# Changing a minibinder against a winged helix-turn-helix protein

The target was a winged helix-turn-helix domain-containing protein from Micrococcales, or possibly one domain of it: MAEVQTNPVAWETLLDLAAFDGPRHVRLELAVRDAVATGRLPAGAALPPSRLLAASLGVSRWVVTEVYGRLAAEGILDARTGSGTRVAARVGVAAARPEPQPVAP

The starting design was a 68-residue minibinder: MSPEERRRRLEAIIEDAGLPLKSLADIEEYMKTHPPGSGPYRRALRELEKTIRRMKRVLRRLEELEAQ

All structures and binding outcomes here were computational predictions, not laboratory measurements.

The target site combined helical residues (Arg24, His25, Trp62, Val63, Glu66 and Arg70) with loop residues (Pro23, Gly58, Val59 and Ser60), offering both nonpolar surface and charged partners to two binder helices. Each trial changed the best binder so far, called the parent, and was compared with it.

## Trial 1: Tyr30→Pro, His34→Glu, Ala44→Trp and Glu47→Met

Together, these changes ranked far worse, and the binder could not be placed confidently. In the parent, Tyr30 had packed against target His25, Trp62 and Glu66, His34 had hydrogen-bonded to target Arg70, and Ala44 and Glu47 had rested against target Trp62. Proline may have disrupted the first helix, although its effect was not isolated.

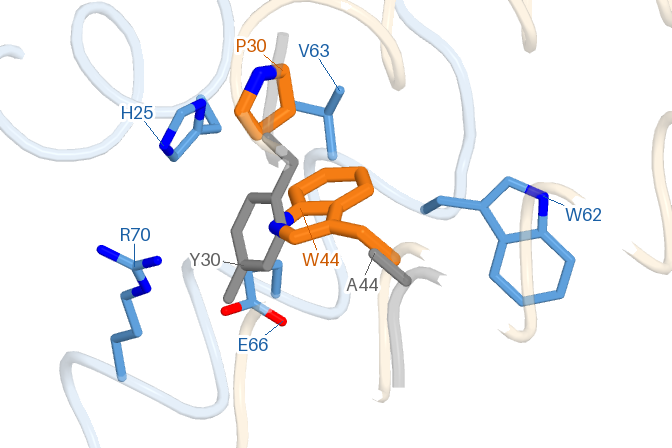
Tyr30→Pro and Ala44→Trp are shown with old side chains gray, new ones orange and target residues, including His25 and Trp62, blue. Each close-up shows one of several predicted models, with close polar atoms joined by dashes; a bond that most other predictions lack is treated as absent in the text.

## Trial 2: Lys22→His, Ile27→Leu, Tyr30→His and Glu47→Arg

This combination brought a large predicted loss and left the binding position uncertain. Besides replacing Tyr30, it altered the binder's Lys22, which had lain against target Gly58 and Val59, and two side chains bordering target Trp62. Any of these could have contributed.

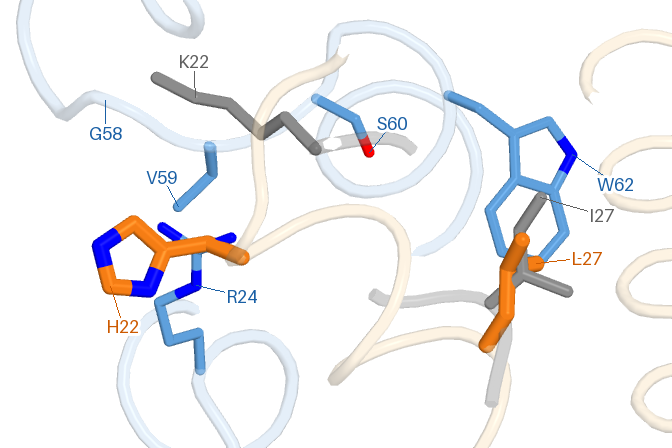
Lys22→His and Ile27→Leu are overlaid on the parent's pose beside target Gly58, Val59 and Trp62.

## Trial 3: Asp26→Asn

Asp26→Asn was predicted to weaken binding, and no reliable arrangement emerged. From the first helix, the aspartate had formed a salt bridge with target Arg24 and hydrogen-bonded to the backbone and side chain of target Ser60. Asparagine has a similar size but no charge, suggesting that the carboxylate mattered.

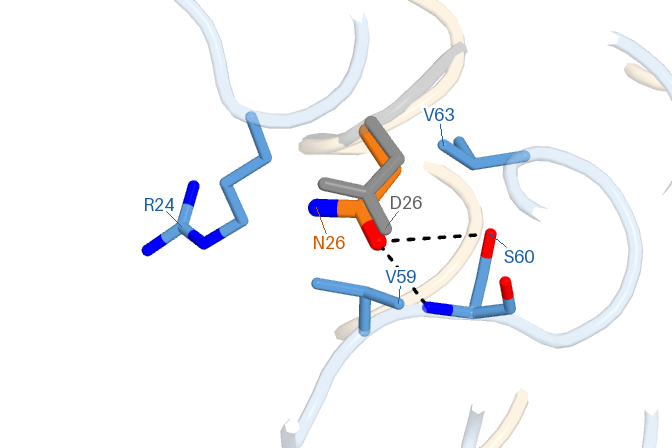
Asp26→Asn is shown with target Arg24, Ser60 and Val63.

## Trial 4: Asp26→Glu, Glu29→Ser, Arg43→Met and Ala44→Ile

Predicted affinity was much lower with these changes, and the modelled complex was unreliable. They lengthened the acid paired with target Arg24, shortened the side chain beside target Pro23, removed the charge facing target Glu66 and added bulk near target Trp62. Their effects could not be separated.

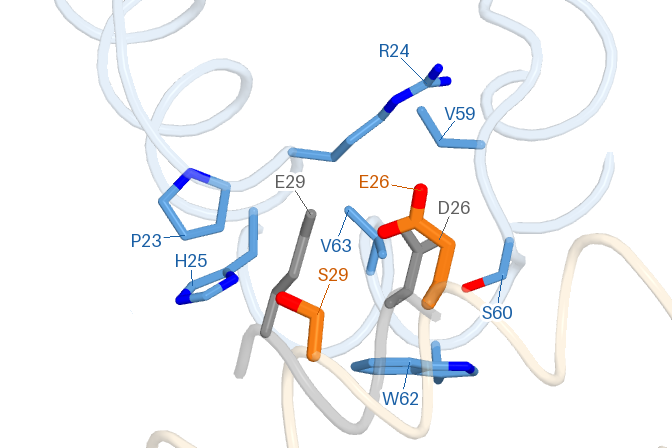
Asp26→Glu and Glu29→Ser appear beside target Pro23, Arg24 and Ser60.

## Trial 5: Tyr30→His

Tyr30→His alone ranked worse, with no dependable placement. Histidine retained an aromatic ring, but probably lacked the reach to cover target His25 and Trp62 while hydrogen-bonding to target Glu66 and Arg70, as tyrosine had.

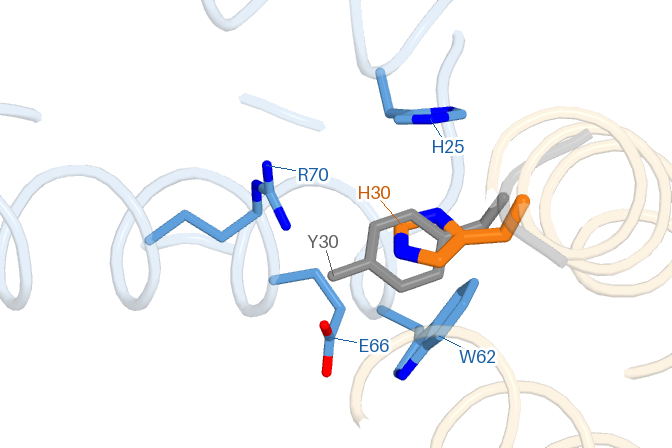
Tyr30→His is shown among target His25, Trp62, Glu66 and Arg70.

## Trial 6: Arg43→Tyr

Arg43→Tyr was predicted to be very harmful, leaving the new contacts uncertain. Arginine had reached from the second helix to form a salt bridge with target Glu66. Neutral tyrosine could not reproduce that pairing, a likely reason for the loss.

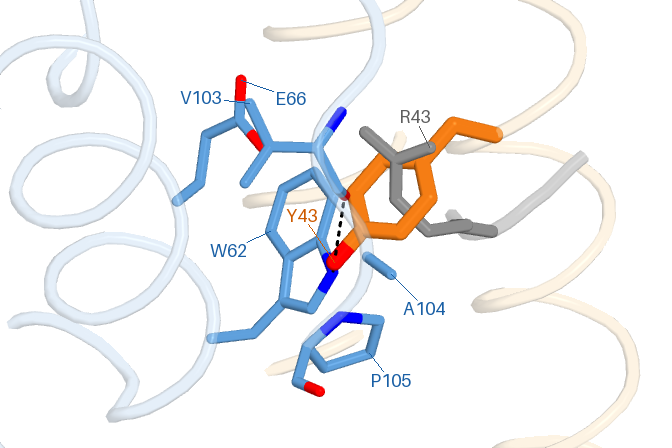
Arg43→Tyr appears with target Trp62 and Glu66.

## Trial 7: Glu29→Trp, Tyr30→Phe, Glu47→Arg and Arg54→Met

The variant carrying these changes ranked far worse and could not be positioned reliably. Phenylalanine lacked the hydroxyl that had bonded to target Glu66 and Arg70, but the larger side chains near target Pro23 and Trp62 could also have been responsible. Binder Arg54 had made no consistent contact.

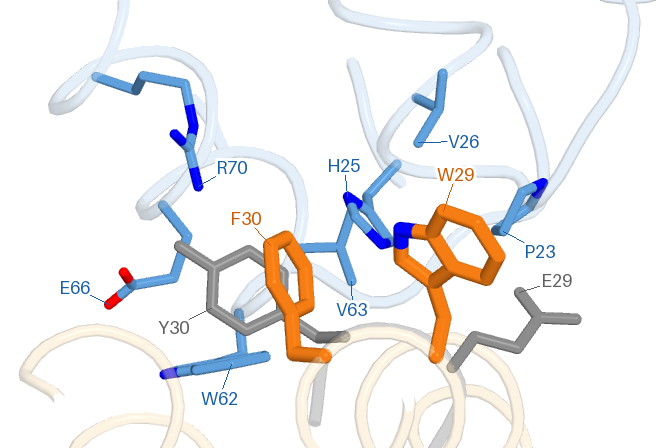
Tyr30→Phe and Glu29→Trp are overlaid on the parent's pose near target Pro23, His25 and Glu66.

## Trial 8: Ser23→Thr

Ser23→Thr was predicted to be helpful and was carried forward. Serine, in the first helix, had only grazed target Ser60, whereas threonine also brushed target Trp62. Binder Lys22 gained packing against Ser60 as well. The added methyl group may have improved the fit at this edge.

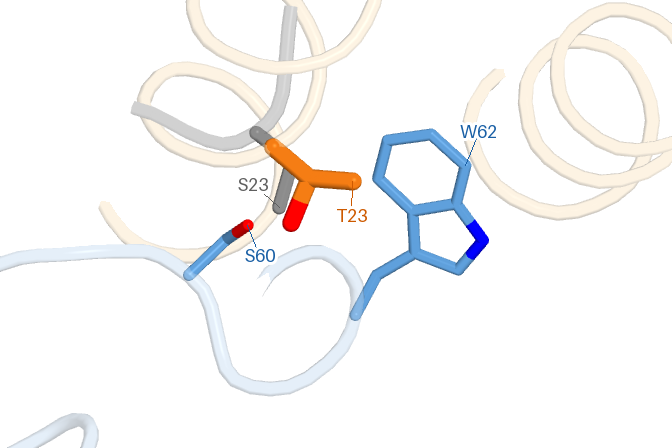
Ser23→Thr is shown beside target Ser60 and Trp62.

## Trial 9: Thr23→Gln, Ala25→Ser, Tyr30→Ala and Ala44→Ser

These changes were predicted to weaken binding greatly, and gave no trustworthy interface. Binder Thr23 and Ala25 had made only glancing contacts. Removing the tyrosine ring and placing polar serine beside target Trp62 were plausible causes, though neither was tested alone.

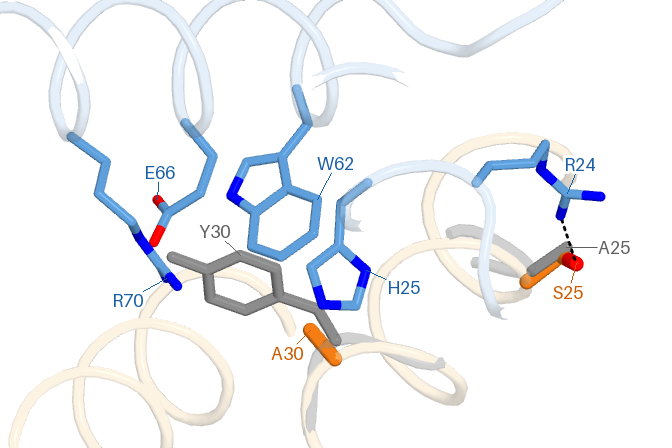
Tyr30→Ala and Ala25→Ser appear with target Arg24, His25 and Trp62.

## Trial 10: Glu47→Asp

Glu47→Asp was predicted to be harmless, but brought no gain, so the parent stayed. The shorter acid, on the second helix, still packed against target Trp62 and added a hydrogen bond to it. Binder Thr23 also settled against that ring, yet the extra contacts did not improve the ranking.

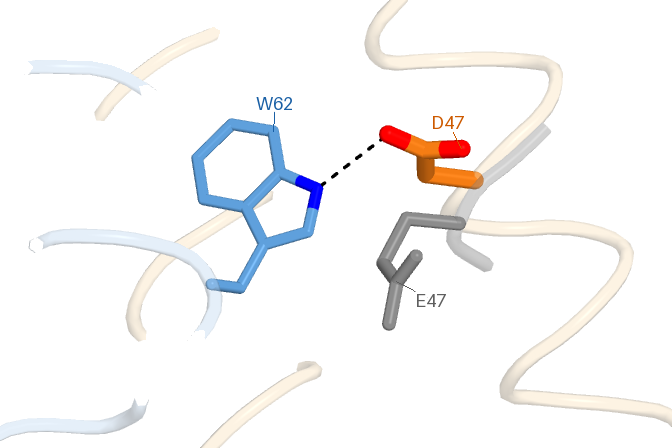
Glu47→Asp is shown beside target Trp62.

## Trial 11: Tyr30→Lys

A large predicted loss followed Tyr30→Lys, along with an uncertain binding position. Lysine could in principle have paired with target Glu66, but its flexible chain was probably a poor substitute for a flat ring against target His25 and Trp62.

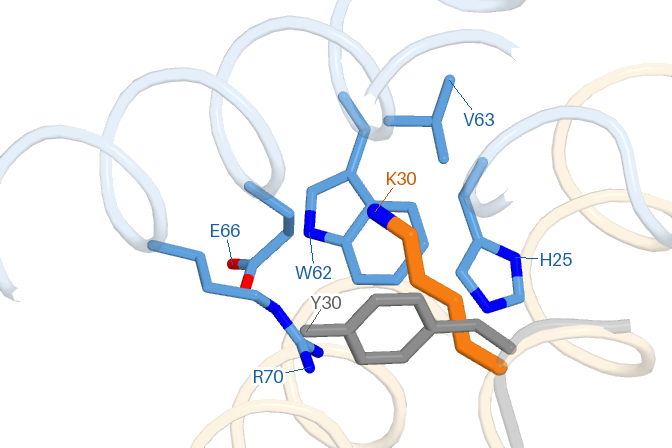
Tyr30→Lys is overlaid on the parent's pose among target His25, Trp62 and Glu66.

## Trial 12: Lys22→Tyr, Thr23→Asn, Glu29→Gln and Tyr30→Asn

This set ranked far worse, and its contacts could not be trusted. It removed the binder's Tyr30 ring, neutralized Glu29, which in this parent formed a salt bridge with target Arg24, and altered two side chains near target Ser60. No single cause could be assigned.

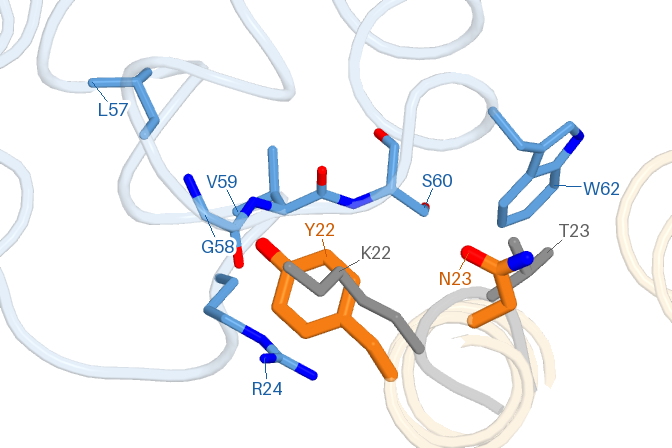
Lys22→Tyr and Thr23→Asn are overlaid on the parent's pose near target Gly58, Val59 and Ser60.

## Trial 13: Asp26→Glu, Ile27→Tyr, Tyr30→Ile and Arg43→Asn

With these changes, predicted affinity was far lower and no convincing complex emerged. They may have disturbed both the salt bridges to target Arg24 and Glu66 and the packing around target Trp62.

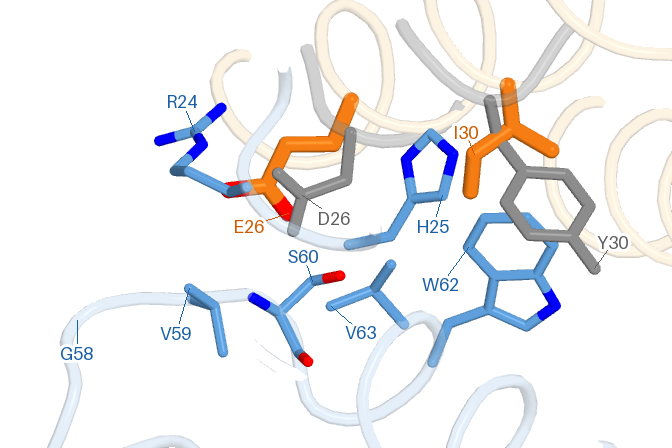
Tyr30→Ile and Asp26→Glu are overlaid on the parent's pose beside target Arg24, Ser60 and Trp62.

## Trial 14: Pro20→Ala

Pro20→Ala produced a large predicted gain and joined the parent. Neither residue touched the target consistently, so contacts did not explain the result. Alanine favors helices and may have steadied the first helix, which carried much of the interface.

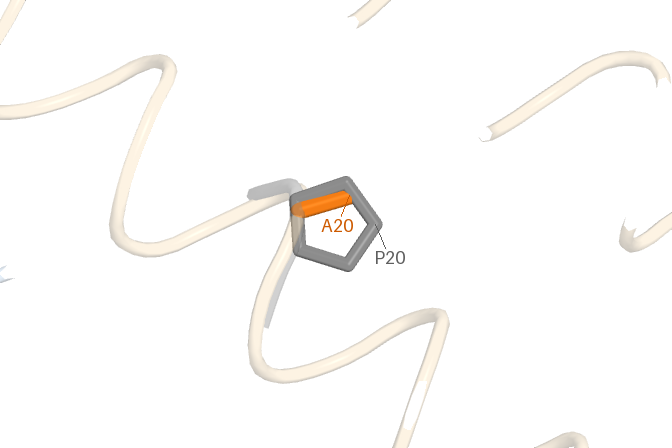
Pro20→Ala is shown with no target residue close enough to draw.

## Trial 15: Thr23→Gly

Thr23→Gly ranked far worse. Glycine still grazed target Ser60 but no longer reached Trp62. Binder Lys22 lost its packing against Ser60, and binder Glu29 lost a hydrogen bond to the backbone of target Arg24. These wider effects suggested that flexible glycine had loosened the helix.

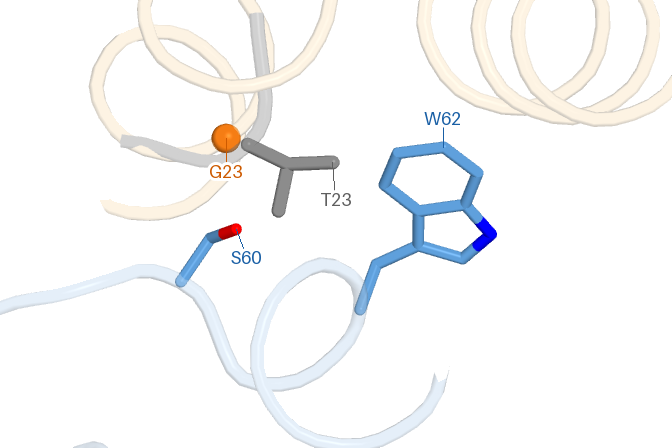
Thr23→Gly appears beside target Ser60 and Trp62.

## Trial 16: Lys22→Met

Lys22→Met left predicted affinity about the same and was not kept. Methionine lay against target Gly58, Val59 and Ser60 as lysine had, while binder Thr23 gained packing against Ser60. This loop apparently called for a long side chain more than a positive charge.

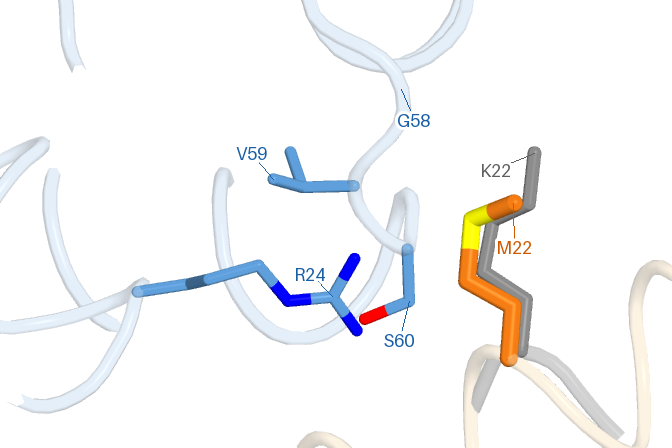
Lys22→Met is shown with target Gly58, Val59 and Ser60.

## Trial 17: Glu66→Leu

Glu66→Leu, near the end of the binder's second helix, was predicted to be neutral, and the parent remained. Neither side chain made a lasting contact with the target, consistent with that tolerance.

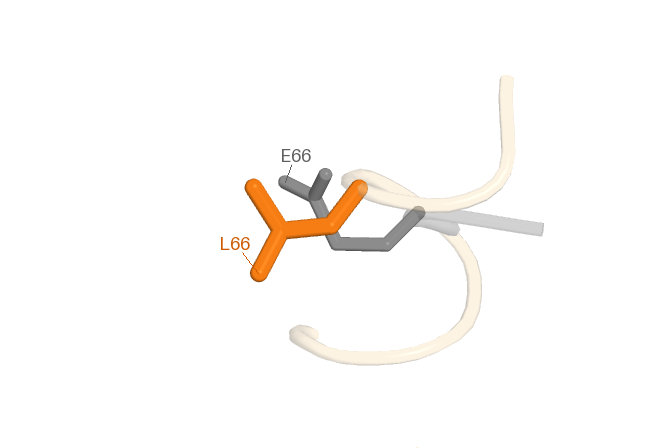
Binder Glu66→Leu is shown with no target residue within drawing range.

## Trial 18: Glu29→Asp, Glu47→Asp, Val58→Thr and Glu66→Leu

Together, these changes were predicted to strengthen binding, and all were kept. Binder Asp29 stayed against target Pro23 but lost the salt bridge and hydrogen bond to target Arg24. Binder Asp47 added a hydrogen bond to target Trp62, and binder Thr23 gained packing against that ring. Binder positions 58 and 66 made no consistent contacts. Glu47→Asp and Glu66→Leu had each been neutral alone, so the gain may have come from the other changes or from the combination.

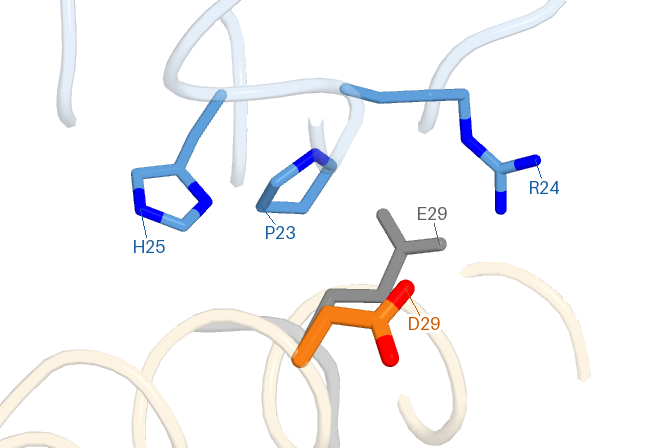
Glu29→Asp appears beside target Pro23, Arg24 and His25.

## The final design

The best design carried Pro20→Ala, Ser23→Thr, Glu29→Asp, Glu47→Asp, Val58→Thr and Glu66→Leu. It ranked far better than the start and had a confidently predicted interface.

Its sequence was: MSPEERRRRLEAIIEDAGLALKTLADIEDYMKTHPPGSGPYRRALRDLEKTIRRMKRTLRRLEELLAQ

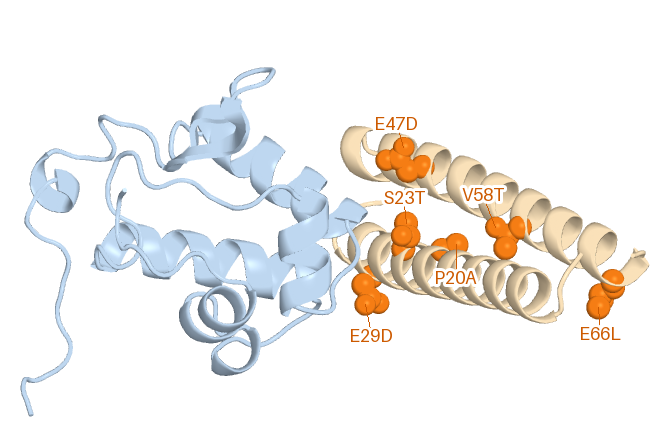
The final complex is shown with the target pale blue, the binder pale orange and side chains that differ from the start as orange spheres.

## What this target wants from a binder

The predictions favored three anchors on the binder: aspartate at 26 for target Arg24 and Ser60, tyrosine at 30 for target His25, Trp62 and Glu66, and arginine at 43 for target Glu66. Every variant that replaced one of them ranked worse. Around these, binder Thr23, Ile27, Ala44 and Asp47 packed against target Trp62, while binder Thr33 hydrogen-bonded to target His25.

Binder position 22 accepted lysine or methionine, and position 47 either acid. Alanine was strongly favored over proline at 20, despite making no steady contact. The predictions argued against glycine at 23, against removing the charge at 26 or 43, and against exchanging Tyr30 for a smaller ring or a flexible chain.